# Designing an antibody Fv against Protein ApaG

The target is Protein ApaG: MNSTTTQGVTVSVSTSYLSEYSSPNQEHFVFAYRIDIRNHSEYTVKLLRRHWHIYDANGVVREVEGEGVVGQQPTLEPGDAHQYVSGCNLKTGIGKMRGTYLMERVADGRTFEVEIPEFTLVVPFRLN

The starting Fv, with each chain numbered sequentially: VH: DVQLQESGPSLVKPSQTLSLTCSVTGDSITNYSWSWIRKFPGNRLEYMGYVDSKGFIRYNPSLKSRISITRDTSKNQYYLDLNSVTTEDTATYYCANRAGNYWGQGTLVTVSA VL: DIVLTQSPATLSVTPGNSVSLSCRASQSVGKDLHWYQQKSHESPRLLIKFASMLVSGIPSRFSGSGSGTDFTLSINSVETEDFGMYFCQQGKQFPYTFGGGTKLEIK

Predicted structure:
């Protein structure tokens, strides 16, 4: 599990390979990533947007940017946490992801970016 | 302290484009998301759309083919263009940040032949 | 779109008395419900964020409560400066929407 804190907001990530949704012979490797977002700041914050960079071992880089996470724009009061699971597919069994969340302070509307820690996506049979 | 000021014409003819400017002082527009909101006669408020602090746009579907929101970070301004107006677009137009903390004073735009 | 229904449409009150204004959403907005005051010829003024968070500079006689679909703005001991229109607004689902308003007037 990788973890990073930005302005009192801690993002933690764990991953798993989803063999039942993958087709290696068709270059289709599916991973789940579990995100935990914890607000240790004194501010209530709203997650507005996500921005991902997805790196595949074949050299391809993709960007995914959009509103919220899994259809939600959660608001986190001081001490709150939000968890979600999402998926990523690669053409190889090896890659990595990194990104940011755009957060908004509820009280004054000021925005800031929260870092998502870089994490690797590796199929179990490639770890040797 | 953040202050917003709308500017633009008060009278627009049907079928023309309504163009408004919001001038922001006291902070950079890159630190907030910015909205256009209008109030019709009869006290009905409509959220027209916003531009976020990274420059990405969200438009009310009721206006999607007619509305454009843009910004100029060097002038600390953002803009509304509303195409093909009708008398139904007569309203007081407000600029505001998305969170609703700061509002301009509003500008009445009348659409009349 | 999420419809917000405010009631009553008009509320007459003698200064010094307390009142409550209602806002009902057509589907759950969680706590993403905000209250504005608007006096004649003025811009909307944010009073309450996120159902119950009092905005800095707003008098403590204002308070908000509720979650999901039913929300209340309360004003303890109404003062003459409080008369005007009150709107609720949801921020859960775009397009964001406003209620039709409650007019608070002197009895």
């Amino acid at each position: 599990m990788n973890s990073t804190t930005t302005q009192g907001v801690t993002v933690s990530v764990s991953t798993s390979y989803l063999s039942e949704y993958s087709s290696p012979n068709q270059e289709h490797f599916v991973f789940a990533y579990r995100i935990d977002i914890r607000n240790h700041s004194e501010y209530t914050v709203k997650l507005l947007r996500r921005h991902w960079h997805i790196y595949d071992a074949n050299g391809v880089v993709r960007e995914v940017e959009g509103e919220g996470v899994v259809g939600q724009q959660p608001t986190l009061e001081p001490g709150d946490a939000h968890q979600y699971v999402s998926g990523c597919n690669l053409k190889t069994g090896i890659g990595k992801m990194r990104g940011t969340y755009l957060m908004e302070r509820v009280a004054d509307g000021r925005t800031f970016e929260v870092e998502i820690p870089e994490f690797t996506l590796v199929v179990p049979f490639r770890l040797n | 302290d953040v202050q917003l000021q709308e500017s633009g014409p008060s009278l627009v003819k049907p079928s023309q484009t309504l163009s408004l400017t919001c001038s922001v002082t006291g902070d950079s527009i890159t630190n907030y998301s910015w909205s256009w909101i209008r109030k019709f006669p009869g006290n009905r408020l409509e959220y027209m759309g916003y531009v976020d602090s990274k420059g990405f746009i969200r438009y009310n579907p009721s206006l999607k083919s007619r509305i454009s929101i843009t910004r100029d970070t060097s002038k600390n301004q953002y803009y509304l263009d509303l195409n093909s107006v009708t008398t139904e677009d007569t309203a007081t137009y407000y600029c505001a940040n998305r969170a609703g903390n700061y509002w301009g004073q509003g500008t009445l735009v009348t659409v009349s032949a | 779109d999420i419809v917000l229904t405010q009631s009553p449409a008009t509320l007459s009150v003698t200064p010094g008395n307390s009142v409550s204004l209602s806002c009902r959403a057509s589907q759950s907005v969680g706590k993403d419900l905000h209250w504005y005051q608007q006096k004649s010829h003025e811009s909307p003024r944010l009073l309450i964020k996120f159902a119950s968070m009092l905005v800095s500079g707003i008098p403590s006689r204002f308070s908000g409560s509720g979650s999901g679909t039913d929300f209340t703005l309360s004003i303890n001991s109404v003062e003459t400066e409080d008369f005007g229109m009150y709107f609720c607004q949801q921020g859960k689902q775009f397009p964001y929407t406003f209620g039709g308003g409650t007019k608070l007037e002197i009895k």

All structures and outcomes here are computed predictions of the binding interface, not measurements.

## Around target R49, R110 and K46

Problem: What does heavy-chain F56Y, in CDR-H2, do to the starting design?

Solution: The mutation is predicted to be tolerated, with no clear gain, and is not kept. Tyrosine lies against target R49 and E65 just as phenylalanine does, so its hydroxyl seems to add little.

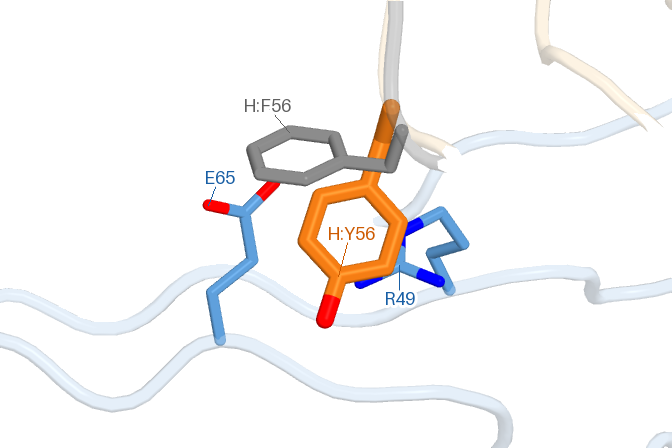
Heavy-chain F56Y by target R49 and E65, with the old side chain gray, the new one orange and target residues blue. Throughout, dashed lines are the polar contacts of just the one model drawn; the discussion ignores those that don't recur across predictions.

Problem: How does heavy-chain D27N, in CDR-H1, fare?

Solution: Predicted binding is greatly reduced, so the starting design remains the current lead. D27 forms a salt bridge with target R110, whereas the variant cannot be placed reliably on the target. With no new contacts to compare, the cause stays uncertain.

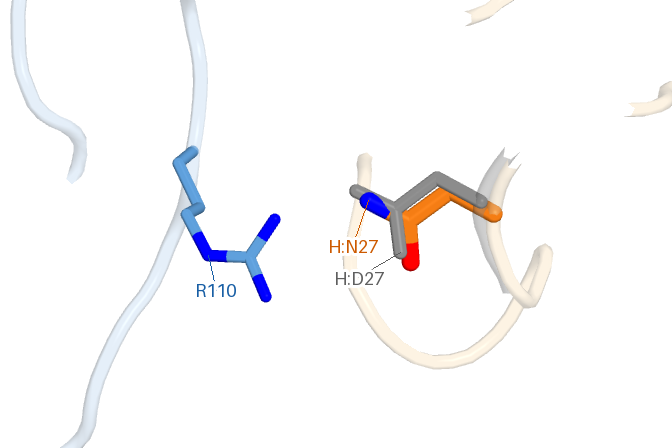
Heavy-chain D27N near target R110, with the variant overlaid on the earlier pose.

Problem: What follows from light-chain G91D, in CDR-L3?

Solution: This mutation is predicted to be advantageous and gives a new lead. Position 91 keeps its backbone hydrogen bond to target K46 and adds a salt bridge to the same lysine. Heavy-chain R98 also loses an unfavorable like-charge approach to K46 and settles against target L48. Better charge pairing around K46 probably explains the gain.

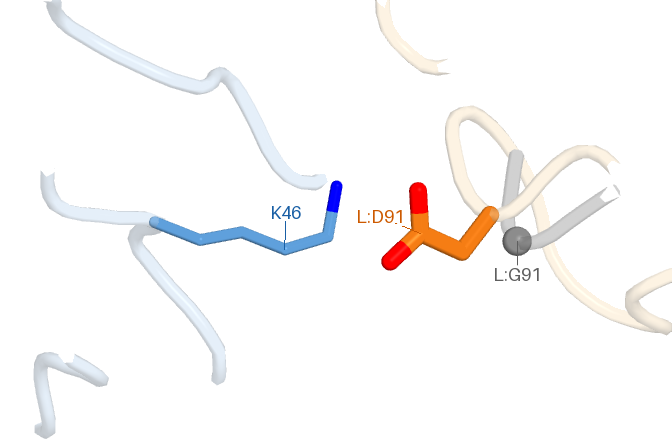
Light-chain G91D beside target K46.

## CDR-H2 and the light-chain loops

Problem: Does heavy-chain K54R, in CDR-H2, alter the current lead's predicted binding?

Solution: Predicted binding is essentially unchanged, and the mutation is set aside. Arginine preserves the lysine's salt bridge and packing with target E113 and also touches L102. Either positive side chain appears to serve.

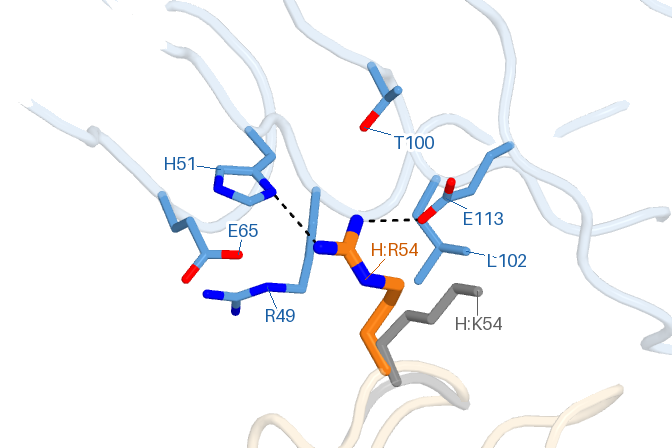
Heavy-chain K54R with target residues including L102 and E113.

Problem: What happens when heavy-chain F56K is paired with light-chain D32Q, in CDR-L1?

Solution: The pair is predicted to be damaging and is dropped. K56 still rests on target R49 and gains a salt bridge to E65, but the aromatic ring is gone. Q32 keeps a hydrogen bond to target T75 and packs against it, yet gives up the aspartate's salt bridge to K46. Either loss could be responsible.

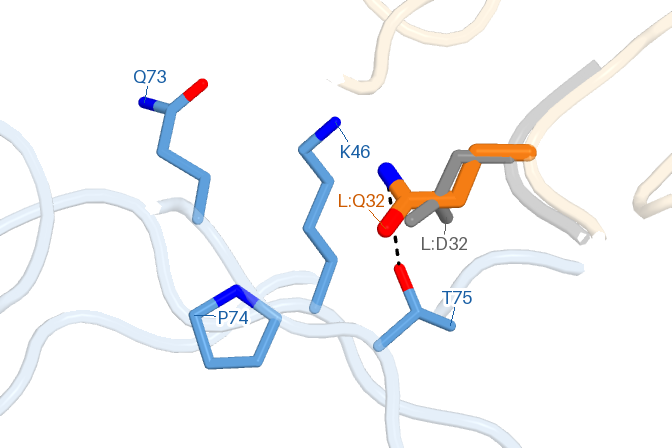
Light-chain D32Q with target K46, Q73, P74 and T75.

Problem: What is the effect of heavy-chain A99S, in CDR-H3, with light-chain M53K, in CDR-L2?

Solution: Both together are predicted to be tolerated, and the current lead stands. Serine, like alanine, only grazes target E104 and G109. K53 trades a faint contact with target V106 for a salt bridge to E77. That bridge brings no evident net benefit, perhaps because exposed charges are already well solvated by water.

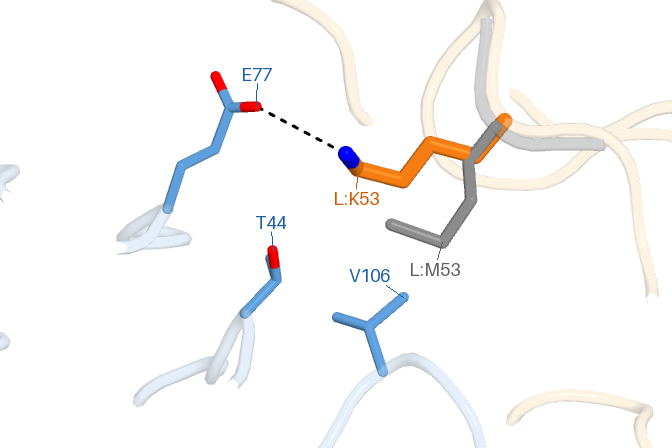
Light-chain M53K with target T44, E77 and V106.

Problem: How do heavy-chain K54R and R58E, both in CDR-H2, perform together?

Solution: Predicted binding is improved, and both mutations enter the current lead. Position 58 exchanges a salt bridge with target E67 for one with R49, while still packing on E67. R54 now bridges both target E65 and E113, although it approaches the like-charged R49. Nearby, heavy-chain Y50 gains a hydrogen bond to R49, and F56 shifts from R49 to target H51.

Since K54R alone makes little difference, the gain probably needs R58E, either by itself or through a joint rearrangement of this charged network.

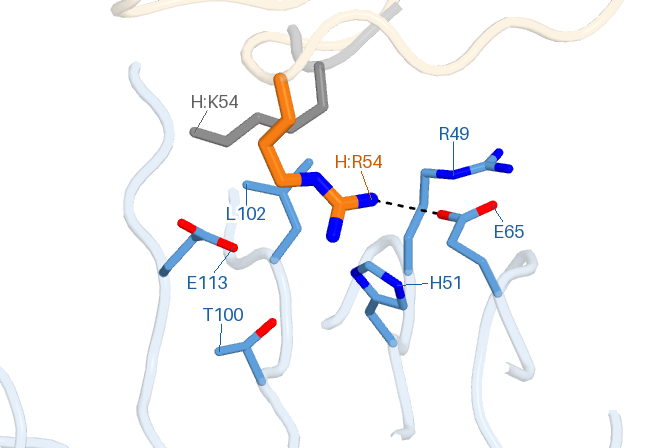
Heavy-chain K54R with target residues including R49, E65, L102 and E113.

## CDR-H3 and its surroundings

Problem: What does heavy-chain A99R do?

Solution: It is predicted to be severely damaging and is discarded. Alanine makes only slight contact with target E104 and G109, and the arginine variant has no dependable pose. Although E104 offers an opposite charge, there may be too little room for a long side chain.

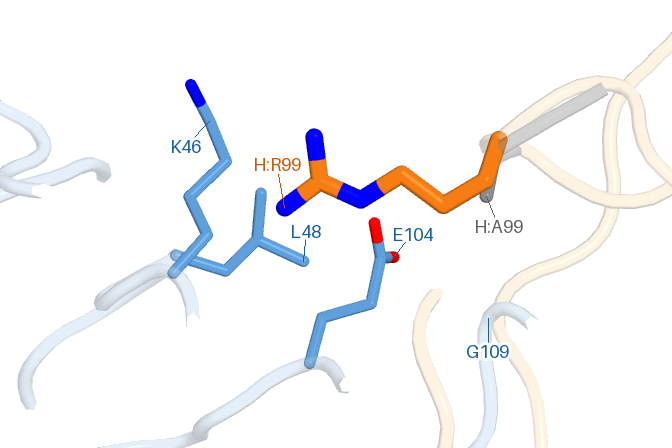
Heavy-chain A99R overlaid on the earlier pose, with target K46, L48, E104 and G109.

Problem: What results from heavy-chain A99Y combined with light-chain D91N?

Solution: Predicted binding is sharply reduced, and neither mutation is kept. The Fv adopts a different pose, with Y99 against target R49, L102 and E113 instead of near E104 and G109. N91 loses the salt bridge to target K46 and hydrogen-bonds to R49. This variant alone cannot apportion the harm.

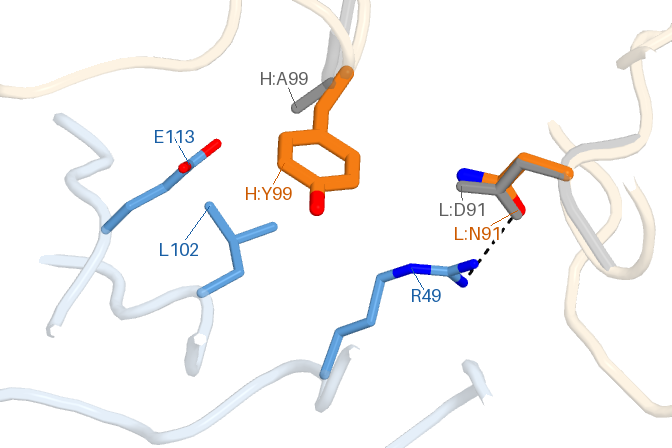
Light-chain D91N and heavy-chain A99Y with target R49, L102 and E113, the old binder overlaid on the new pose.

Problem: And heavy-chain A99Y on its own?

Solution: Predicted binding is reduced, though less severely, so the current lead stays. The pose again changes, with Y99 on target R49, L102 and E113. Tyrosine is thus enough to displace the Fv, plausibly through its bulk. The heavier loss in the double variant suggests that the charge of light-chain D91 matters too.

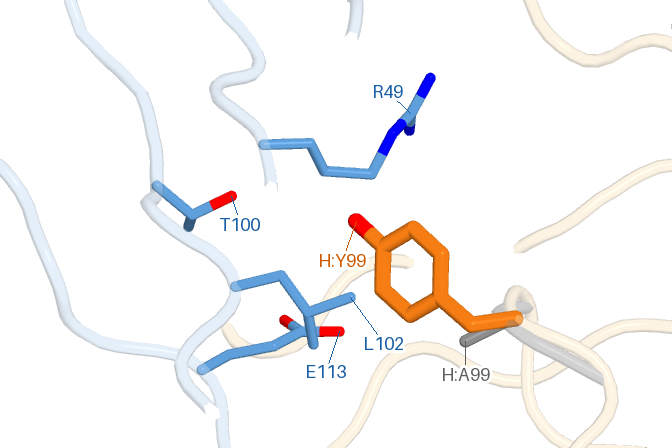
Heavy-chain A99Y with target R49, T100, L102 and E113, the old binder overlaid on the new pose.

Problem: How does heavy-chain N101D, also in CDR-H3, compare with the current lead?

Solution: The mutation is predicted to be advantageous and is carried forward. Local contacts do not explain this: asparagine hydrogen-bonds to the backbone of target A107 and packs on D108, while aspartate merely brushes D108 and G109.

The benefit may come from a small shift elsewhere. Light-chain K31 gains a salt bridge to target E77, light-chain K49 a hydrogen bond to the A107 backbone, and light-chain K92 packing on Q72. Meanwhile, heavy-chain Y50 and light-chain Y96 lose hydrogen bonds to target E67.

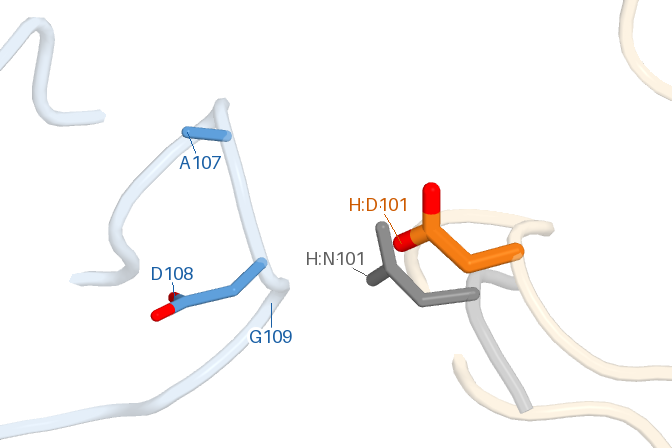
Heavy-chain N101D with target A107, D108 and G109.

## Loops across both chains

Problem: What comes of heavy-chain R54N together with heavy-chain R98S, in CDR-H3?

Solution: This combination is predicted to be highly damaging and is rejected. In the current lead, R54 bridges target E65 and E113, while R98 bridges E104 and lies along K46 and L48. The variant yields no trustworthy pose. Short, neutral replacements would forfeit both charge pairing and packing, but their separate costs are unknown.

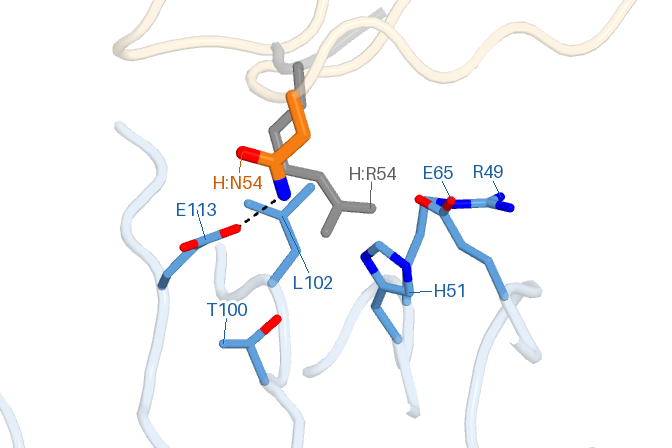
Heavy-chain R54N with target residues including E65, L102 and E113.

Problem: What about heavy-chain D27P with light-chain F50N, in CDR-L2?

Solution: Predicted binding is improved, making this variant the current lead. P27 gives up the salt bridge to target R110 and has no stable target contact. Where F50 packs on target T75 and E77, N50 only skims T75 and V106.

These lost contacts do not explain the gain, and neither mutation can be credited alone. Proline might stiffen CDR-H1. The R110 bridge is evidently dispensable here, so its loss may not be why D27N fares poorly.

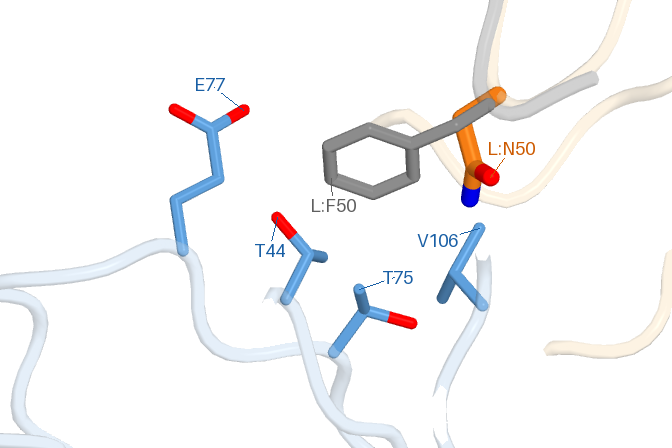
Light-chain F50N with target T44, T75, E77 and V106.

Problem: How does heavy-chain F56K fare alongside light-chain G30F, in CDR-L1?

Solution: Predicted binding is strongly reduced, and the current lead is retained. F56 rests on target H51 and E65, while G30 has no lasting target contact. No reliable pose emerges for the variant. Losing the ring at 56 could hurt, as could replacing a flexible glycine with a bulky residue. Both variants containing F56K do worse, but neither isolates it.

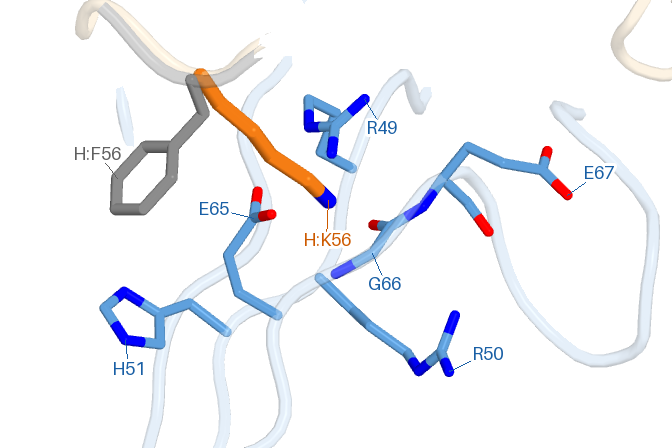
Heavy-chain F56K overlaid on the earlier pose, with target residues including R49, H51 and E65.

## What ApaG wants from a binder

The best design carries heavy-chain D27P, K54R, R58E and N101D, plus light-chain F50N and G91D. Its interface is modelled with confidence, and its predicted binding is greatly improved over the start.

Its sequence: VH: DVQLQESGPSLVKPSQTLSLTCSVTGPSITNYSWSWIRKFPGNRLEYMGYVDSRGFIEYNPSLKSRISITRDTSKNQYYLDLNSVTTEDTATYYCANRAGDYWGQGTLVTVSA VL: DIVLTQSPATLSVTPGNSVSLSCRASQSVGKDLHWYQQKSHESPRLLIKNASMLVSGIPSRFSGSGSGTDFTLSINSVETEDFGMYFCQQDKQFPYTFGGGTKLEIK

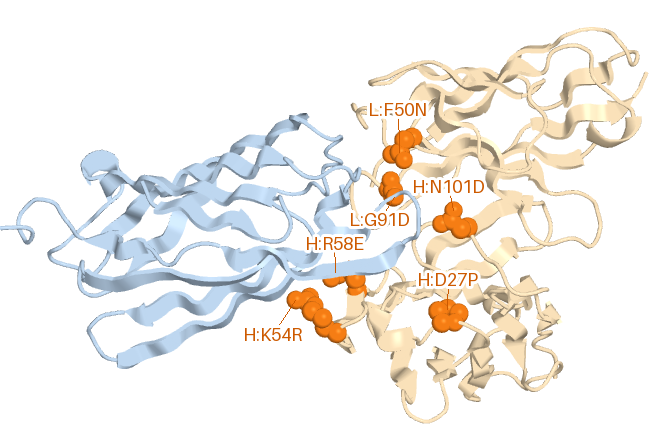
The final complex, with the target pale blue, the binder pale orange and side chains that differ from the start as orange spheres.

The predictions favor matched charges across the target's strands. Target K46 suits acidic partners at light-chain 91 and 32, and target R49 suits them at heavy-chain 52 and 58. Long, positive side chains at heavy-chain 54 and 98 serve target E65, E113 and E104 while packing on L102 and L48.

An aromatic ring fits heavy-chain 56, and a small residue fits heavy-chain 99. Around this core, heavy-chain N31, Y32 and S53 hold target G109 to T111, and light-chain K31, K92 and Y96 engage target E77, Q72 and Q73. Aspartate is favored at heavy-chain 101, apparently indirectly, as is heavy-chain P27 paired with light-chain N50.

The predictions argue against bulk at heavy-chain 99, asparagine at heavy-chain 27, removing both heavy-chain arginines at 54 and 98, and neutralizing the acids around target K46. An extra salt bridge does not guarantee a predicted gain, so each is best judged with the contacts that shift around it.